# Mutational analysis of a minibinder against a ubiquitin-like domain-containing protein

The target is a ubiquitin-like domain-containing protein from *Streblomastix strix*.

Target sequence: MGSCASKQEPEDEPSSEKKIIVAAPSGNTLGFKIRPTITVKDIKMKILTKEQIPIHLQRIFFGKKQLYDYETFWSYHLPEDANLQLKVRNDGTQKVKVKIETGEIHEFLVQPEYEVFNLAALITEEKGFAKKPPELILKGKSLKFDQKFSELNLDTNDVIDFQIVN

Starting binder sequence: MKKEELIKELQELIEEVEKEEFEYVGVLLKHIIKIVKRTKDEDILEFVEEFLRFLISEVKKEIEKKNQ

The predicted pose of the binder on its target:
């Protein structure tokens, strides 16, 4: 009689992985094993590699609940083999080039109804947190947050400068 | 999240941010409130909510660093 009634969960051996399934708009189903420290953004980075969908366009849902980039998947208490939906914001119709203070040029996809604020938010998520307000400059003119991209008349070679105003 | 709840969270965060002199975040949060009040576009609201969660996380990190 094997009386291994180990009802105690081992303190040193927590469940180290859960499996999730993400249904992509392409029709692909993507499986991931996640540890307690894996954030939603970490998985979005893997999805970018597999599906070529920029992270800022990805929205991940469990049912009606949106999962947010800087939370761990474990914080949502998902069941094993949870089925998640990947929804993609409407792909941008316009590529926007942004030169940051290092001189590097980064590209973002925007939609006509996006405001300059949306771009500022995307830059902040990508490049990190600035303590002072940045200025976005196009053709020598400072942009206001509430201007829409449909109103800017950007050409494909235009570059927006992202500068921290001292 | 309902608009009213989102605005309340934004207003509470603005109070904390202004105490800590995080000027950029304060500017962003005030603009976010304007967007939330005026928009009916669900995609814009979801963008704003996701960005709000990012800001809350980053502000908490900065406050913890300041208290060390």

All structures and effects on binding described here are computed, not measured.

## D43E and F51L

The starting binder is the first template. In its helix 3, D43 forms a salt bridge with target R59, and F51 rests against target F117, A121, T124 and E125. In the D43E/F51L mutant, the predicted interaction is greatly weakened. No reliable complex emerges. Losing the aromatic ring may be responsible, but the two mutations cannot be separated here.

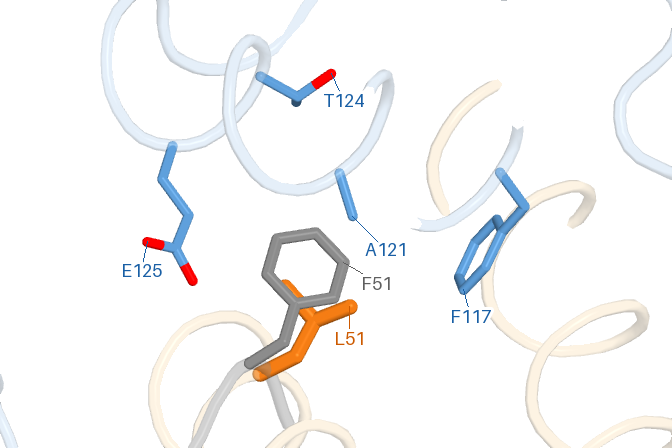
F51L beside target F117, A121, T124 and E125, with the old side chain gray, the new one orange and target residues blue. In every panel, a dashed line is a polar contact in that particular model; the description keeps to bonds found in a majority of the models.

## F54A

Binder F54, a turn beyond F51, touches target Y70, T124 and E125. With F54A in place, predicted binding falls sharply. The mutant cannot be placed on the target with confidence, probably because a methyl group replaces little of the surface that the ring buried.

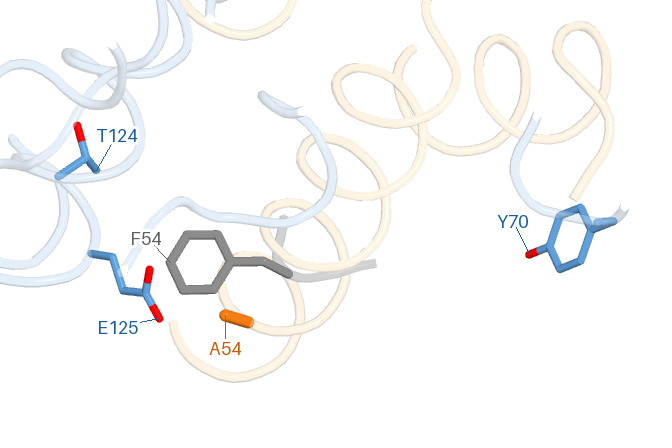
F54A with target Y70, T124 and E125.

## F51M

F51M puts a flexible chain in place of the ring lying against target F117, A121, T124 and E125. For this binder, the mutation is predicted to hinder binding. The bound arrangement becomes uncertain. Methionine is also hydrophobic, which suggests that the site depends on the ring's size or shape.

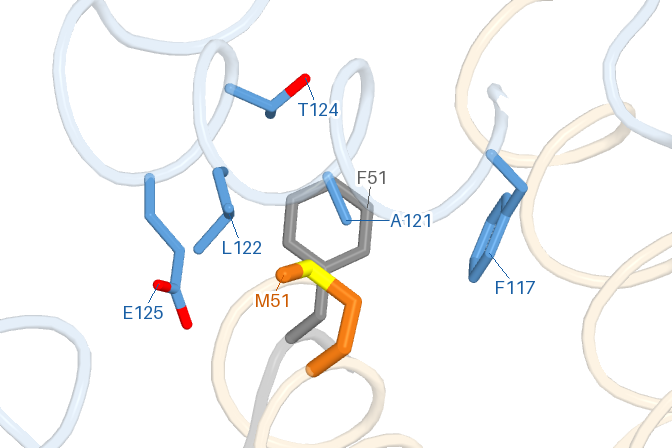
F51M among target F117, A121, L122, T124 and E125.

## S57A

The S57A mutant alters a helix 3 serine that only grazes target Y70. Toward the target, it is predicted to be neither stronger nor weaker, and the template is retained. Alanine makes no lasting contact, so the hydroxyl appears to contribute little.

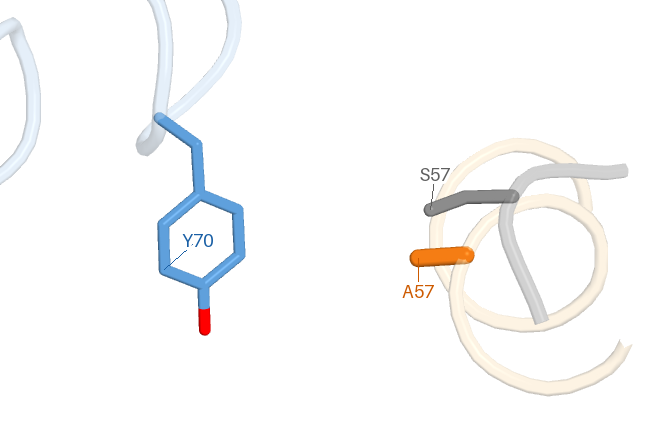
S57A near target Y70.

## I32Y

In binder helix 2, I32 leans on target F117. I32Y leaves the binder much weaker in the prediction. No well-defined complex results; a plausible reason is that a rigid ring with a polar tip does not fit the space isoleucine occupied.

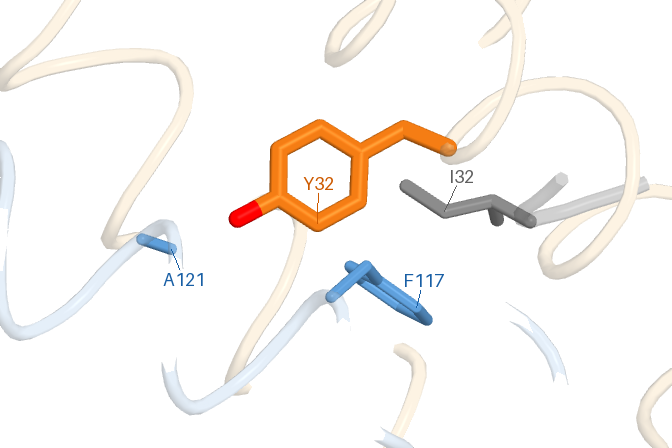
I32Y with target F117 and A121.

## F51P

F51P introduces proline into helix 3, where phenylalanine meets target F117, A121, T124 and E125. In this mutant, the modelled interaction is severely weakened. Its position on the target is unresolved. Besides removing the aromatic contact, proline lacks a backbone hydrogen-bond donor and may distort the helix.

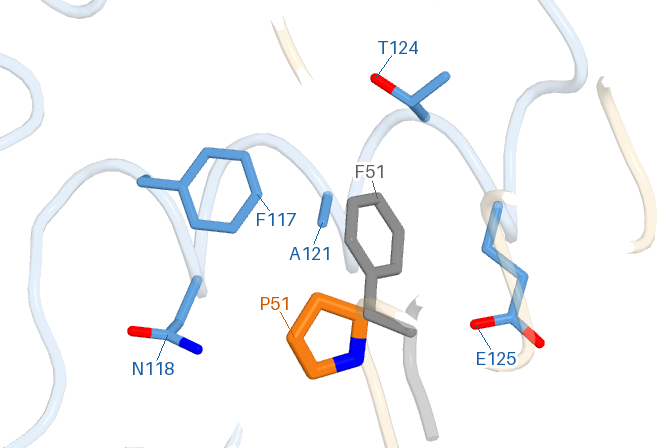
F51P with target F117, N118, A121, T124 and E125.

## F54I

F54I substitutes a branched aliphatic chain for the ring touching target Y70, T124 and E125. With it in place, computed binding falls. Isoleucine still reaches Y70 and E125 but misses T124, and binder E62 loses target F129. The penalty is milder than with alanine, consistent with hydrophobic bulk partly replacing the ring.

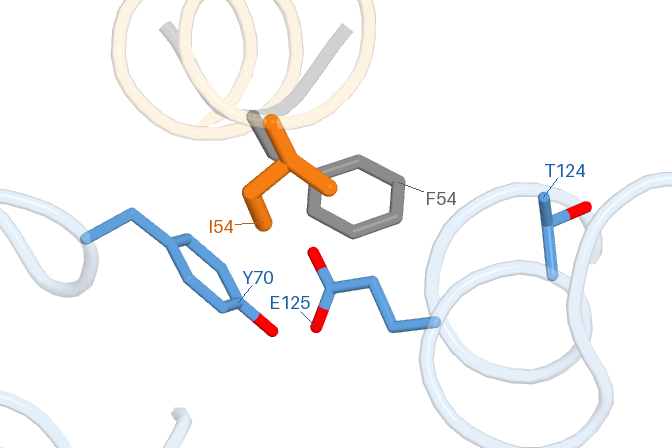
F54I beside target Y70, T124 and E125.

## L28F

Binder L28, in helix 2, contacts target F117 and F145. L28F is predicted to help binding, and this mutant becomes the template. The ring keeps both partners and adds target P133 and P134, apparently filling a nonpolar patch more fully. Binder H31 gains a hydrogen bond to target E115, although binder E23 leaves target P133 and binder Y24 loses its hydrogen bonds to target T124 and K131.

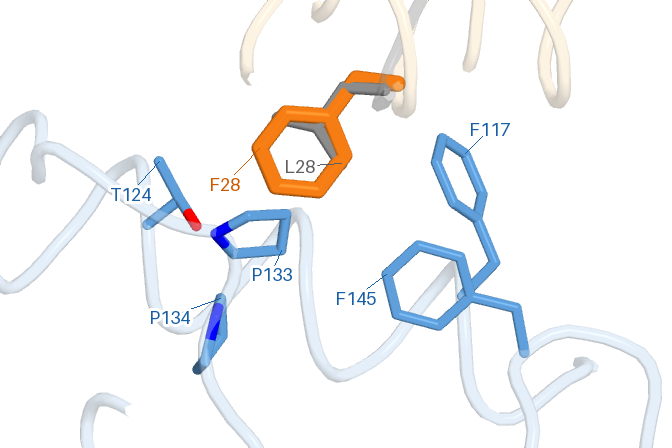
L28F among target F117, T124, P133, P134 and F145.

## E58R

The E58R mutant, built from the new template, reverses the charge of a helix 3 residue lying against target F129. It is predicted to be by far the weaker binder. There is no dependable complex to inspect. Repulsion from target K131 and K132 is conceivable, but the contacts do not establish a cause.

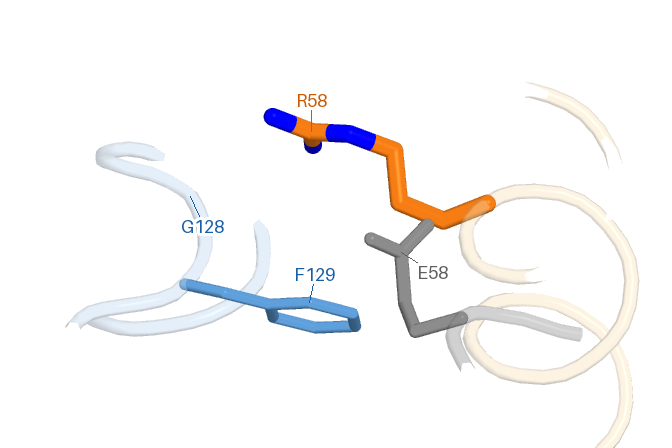
E58R near target G128 and F129.

## I32M

I32M places an unbranched chain where isoleucine meets target F117. It leaves the binder stronger in the prediction and is carried forward. Methionine keeps the same partner, while binder Y24 regains its hydrogen bond to target T124 and settles against T124 and P134. Flexibility may let methionine fit more comfortably than isoleucine or tyrosine, although tyrosine was tried on an earlier template.

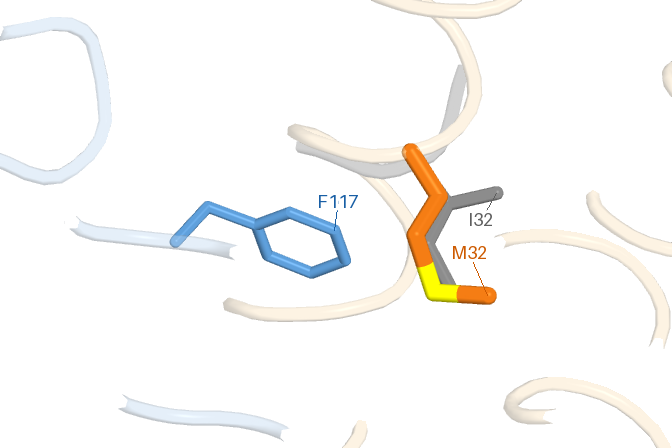
I32M against target F117.

## V25F

Binder V25, early in helix 2, touches target F129. In the V25F mutant, the predicted interaction is preserved, and the template keeps valine. The ring finds no additional partner, while binder Y24, F28 and F47 lose packing against target T124, A121 and R89, respectively. Extra bulk seems to offer no net benefit.

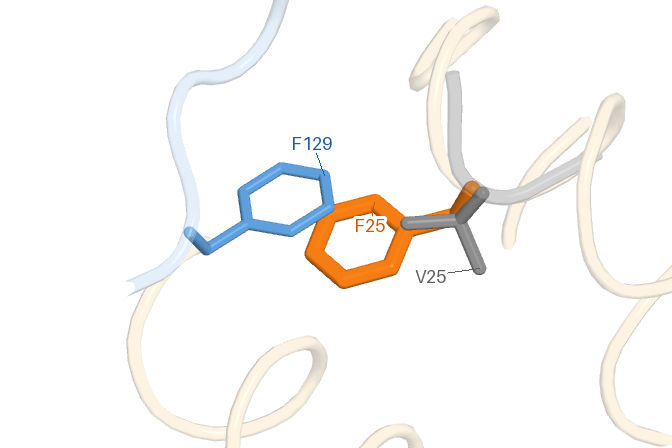
V25F beside target F129, with the old binder superimposed on the new pose.

## Y24V

Binder Y24, in helix 2, lies along target residues A130 to P134, hydrogen-bonds to target T124 and pairs its backbone with that of K131. With Y24V in place, predicted binding stays level, and the template is unchanged. Valine loses these hydrogen bonds but touches target F129 and K131 to P133, while binder F28 trades target A120 and A121 for P134. Despite its extensive contacts, tyrosine appears dispensable.

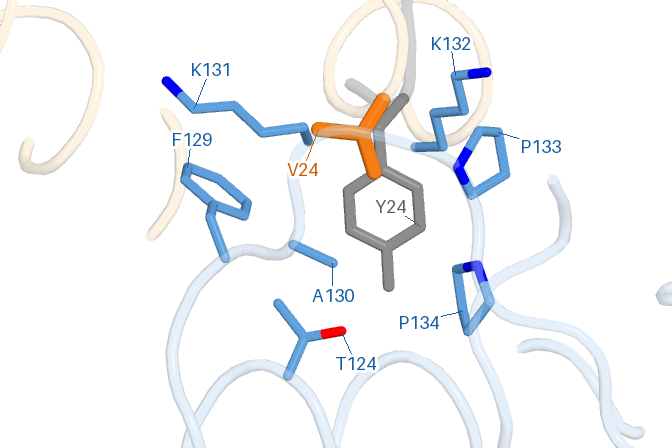
Y24V with target T124 and the stretch from F129 to P134.

## Y24S and E50D

This mutant shortens both Y24, lying along the target's K131 loop, and helix 3 residue E50, which in the template forms a salt bridge with target R59 near the like-charged target D69. The pair is predicted to help binding, and both mutations enter the template.

Binder S24 hydrogen-bonds to the backbone of target A130 and K131, while binder D50 pairs with target R89 and remains near D69. Binder E23 gains a backbone hydrogen bond to target K131 and a salt bridge with K132, and binder F22 reaches target F129. A small polar residue may let the backbones approach more closely, but neither mutation is tested alone.

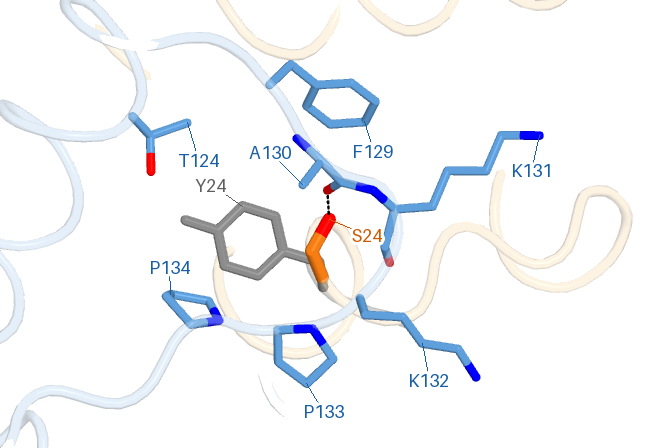
Y24S with target T124 and residues F129 to P134.

## K30E

The K30E mutant reverses a charge in helix 2 of the template, where lysine has no persistent target contact. It is predicted to be the stronger binder and becomes the template. Glutamate likewise has no steady partner, but binder E21 gains a salt bridge with target K131, and binder F54 reaches target F129. The effect seems indirect, perhaps electrostatic; local contacts do not explain it.

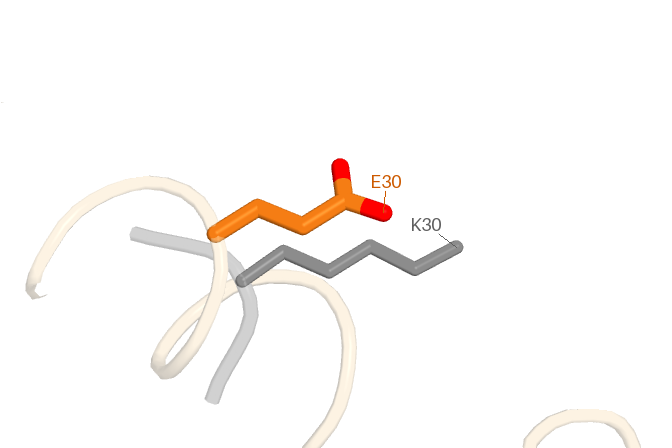
K30E, with no target residue close enough to be drawn.

## R53K and E58Q

In binder helix 3, R53 rests on target Y68 and E58 on target F129. R53K with E58Q leaves an equally good binder by prediction, and neither is adopted. K53 forms a salt bridge with target E71 and Q58 retains F129, but binder D50 loses its bridge to target R89, so gain and loss may cancel. In this pairing, position 58 does not seem to need a negative charge.

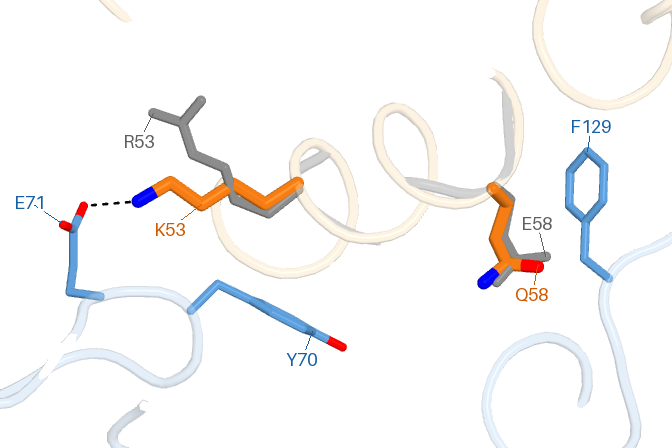
R53K and E58Q with target Y70, E71 and F129, the old binder overlaid on the new pose.

## F22H

Binder F22, in the loop before helix 2, contacts target F129 and K131. In the F22H mutant, the predicted interaction is weakened. Histidine keeps K131 but loses F129, and K131 also loses its salt bridge with binder E21 and a hydrogen bond from binder S24. The smaller, more polar ring probably anchors this loop less well.

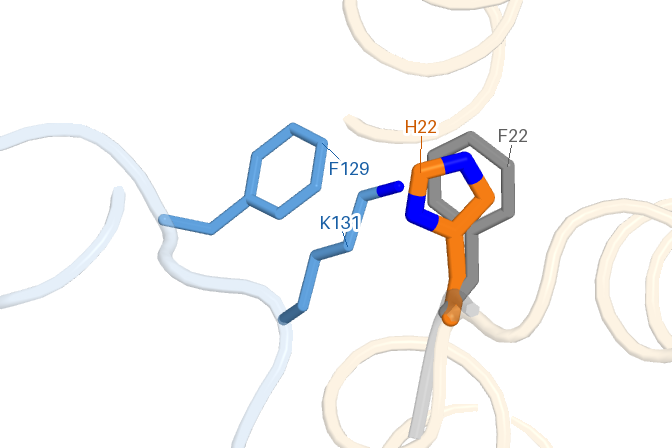
F22H beside target F129 and K131.

## F47L and F51M

In binder helix 3, F47 contacts target R89, Y114, F117, N118, A121 and L122, while F51 covers target F117, A121, T124 and E125. With F47L and F51M in place, predicted binding falls steeply. L47 holds no stable contact, and M51 retains only A121. F51M alone was less damaging on an earlier template, which suggests, without isolating it, a further cost from F47L.

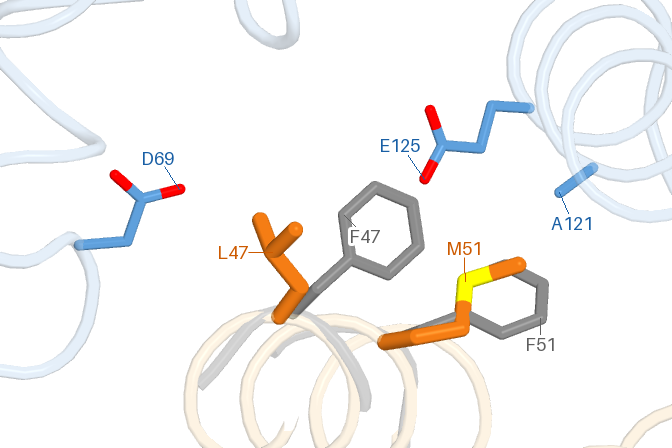
F47L and F51M with target D69, A121 and E125, the old binder superimposed on the new pose.

## What the target wants from a binder

The best design carries Y24S, L28F, K30E, I32M and E50D. It is predicted to bind far better than the starting binder, with a confidently modelled interface.

Final binder sequence: MKKEELIKELQELIEEVEKEEFESVGVFLEHMIKIVKRTKDEDILEFVEDFLRFLISEVKKEIEKKNQ

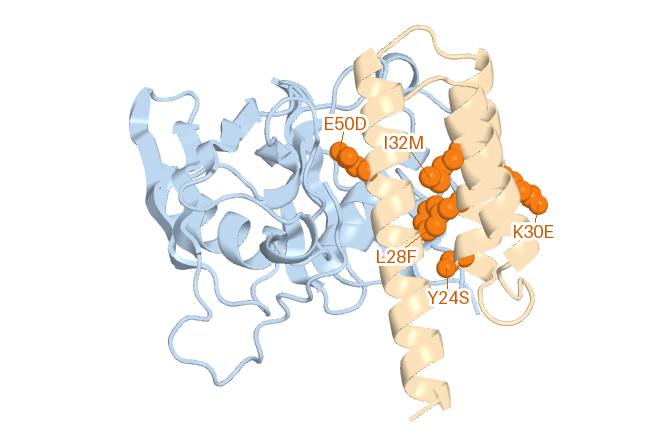
The final complex, with the target pale blue, the binder pale orange and side chains that differ from the start as orange spheres.

The predictions favor an aromatic core against the target's helical surface from F117 to E125. Binder F47, F51 and F54 supply it from helix 3, with the most direct evidence for F51 and F54. From helix 2, they favor phenylalanine at 28, reaching target F117, P134 and F145, and a flexible methionine at 32.

Along the target loop from F129 to K132, the favored binder has phenylalanine at 22 and acidic residues at 21 and 23 facing the lysines. Glutamate is preferred to lysine at 30, despite making no steady contact. Serine at 24 and aspartate at 50 are supported only as a pair.

The predictions argue against replacing the helix 3 rings with smaller or aliphatic side chains, particularly proline at 51 or alanine at 54, and against tyrosine at 32, histidine at 22 and arginine at 58. Valine at 24, phenylalanine at 25 and alanine at 57 are tolerated but bring no expected gain.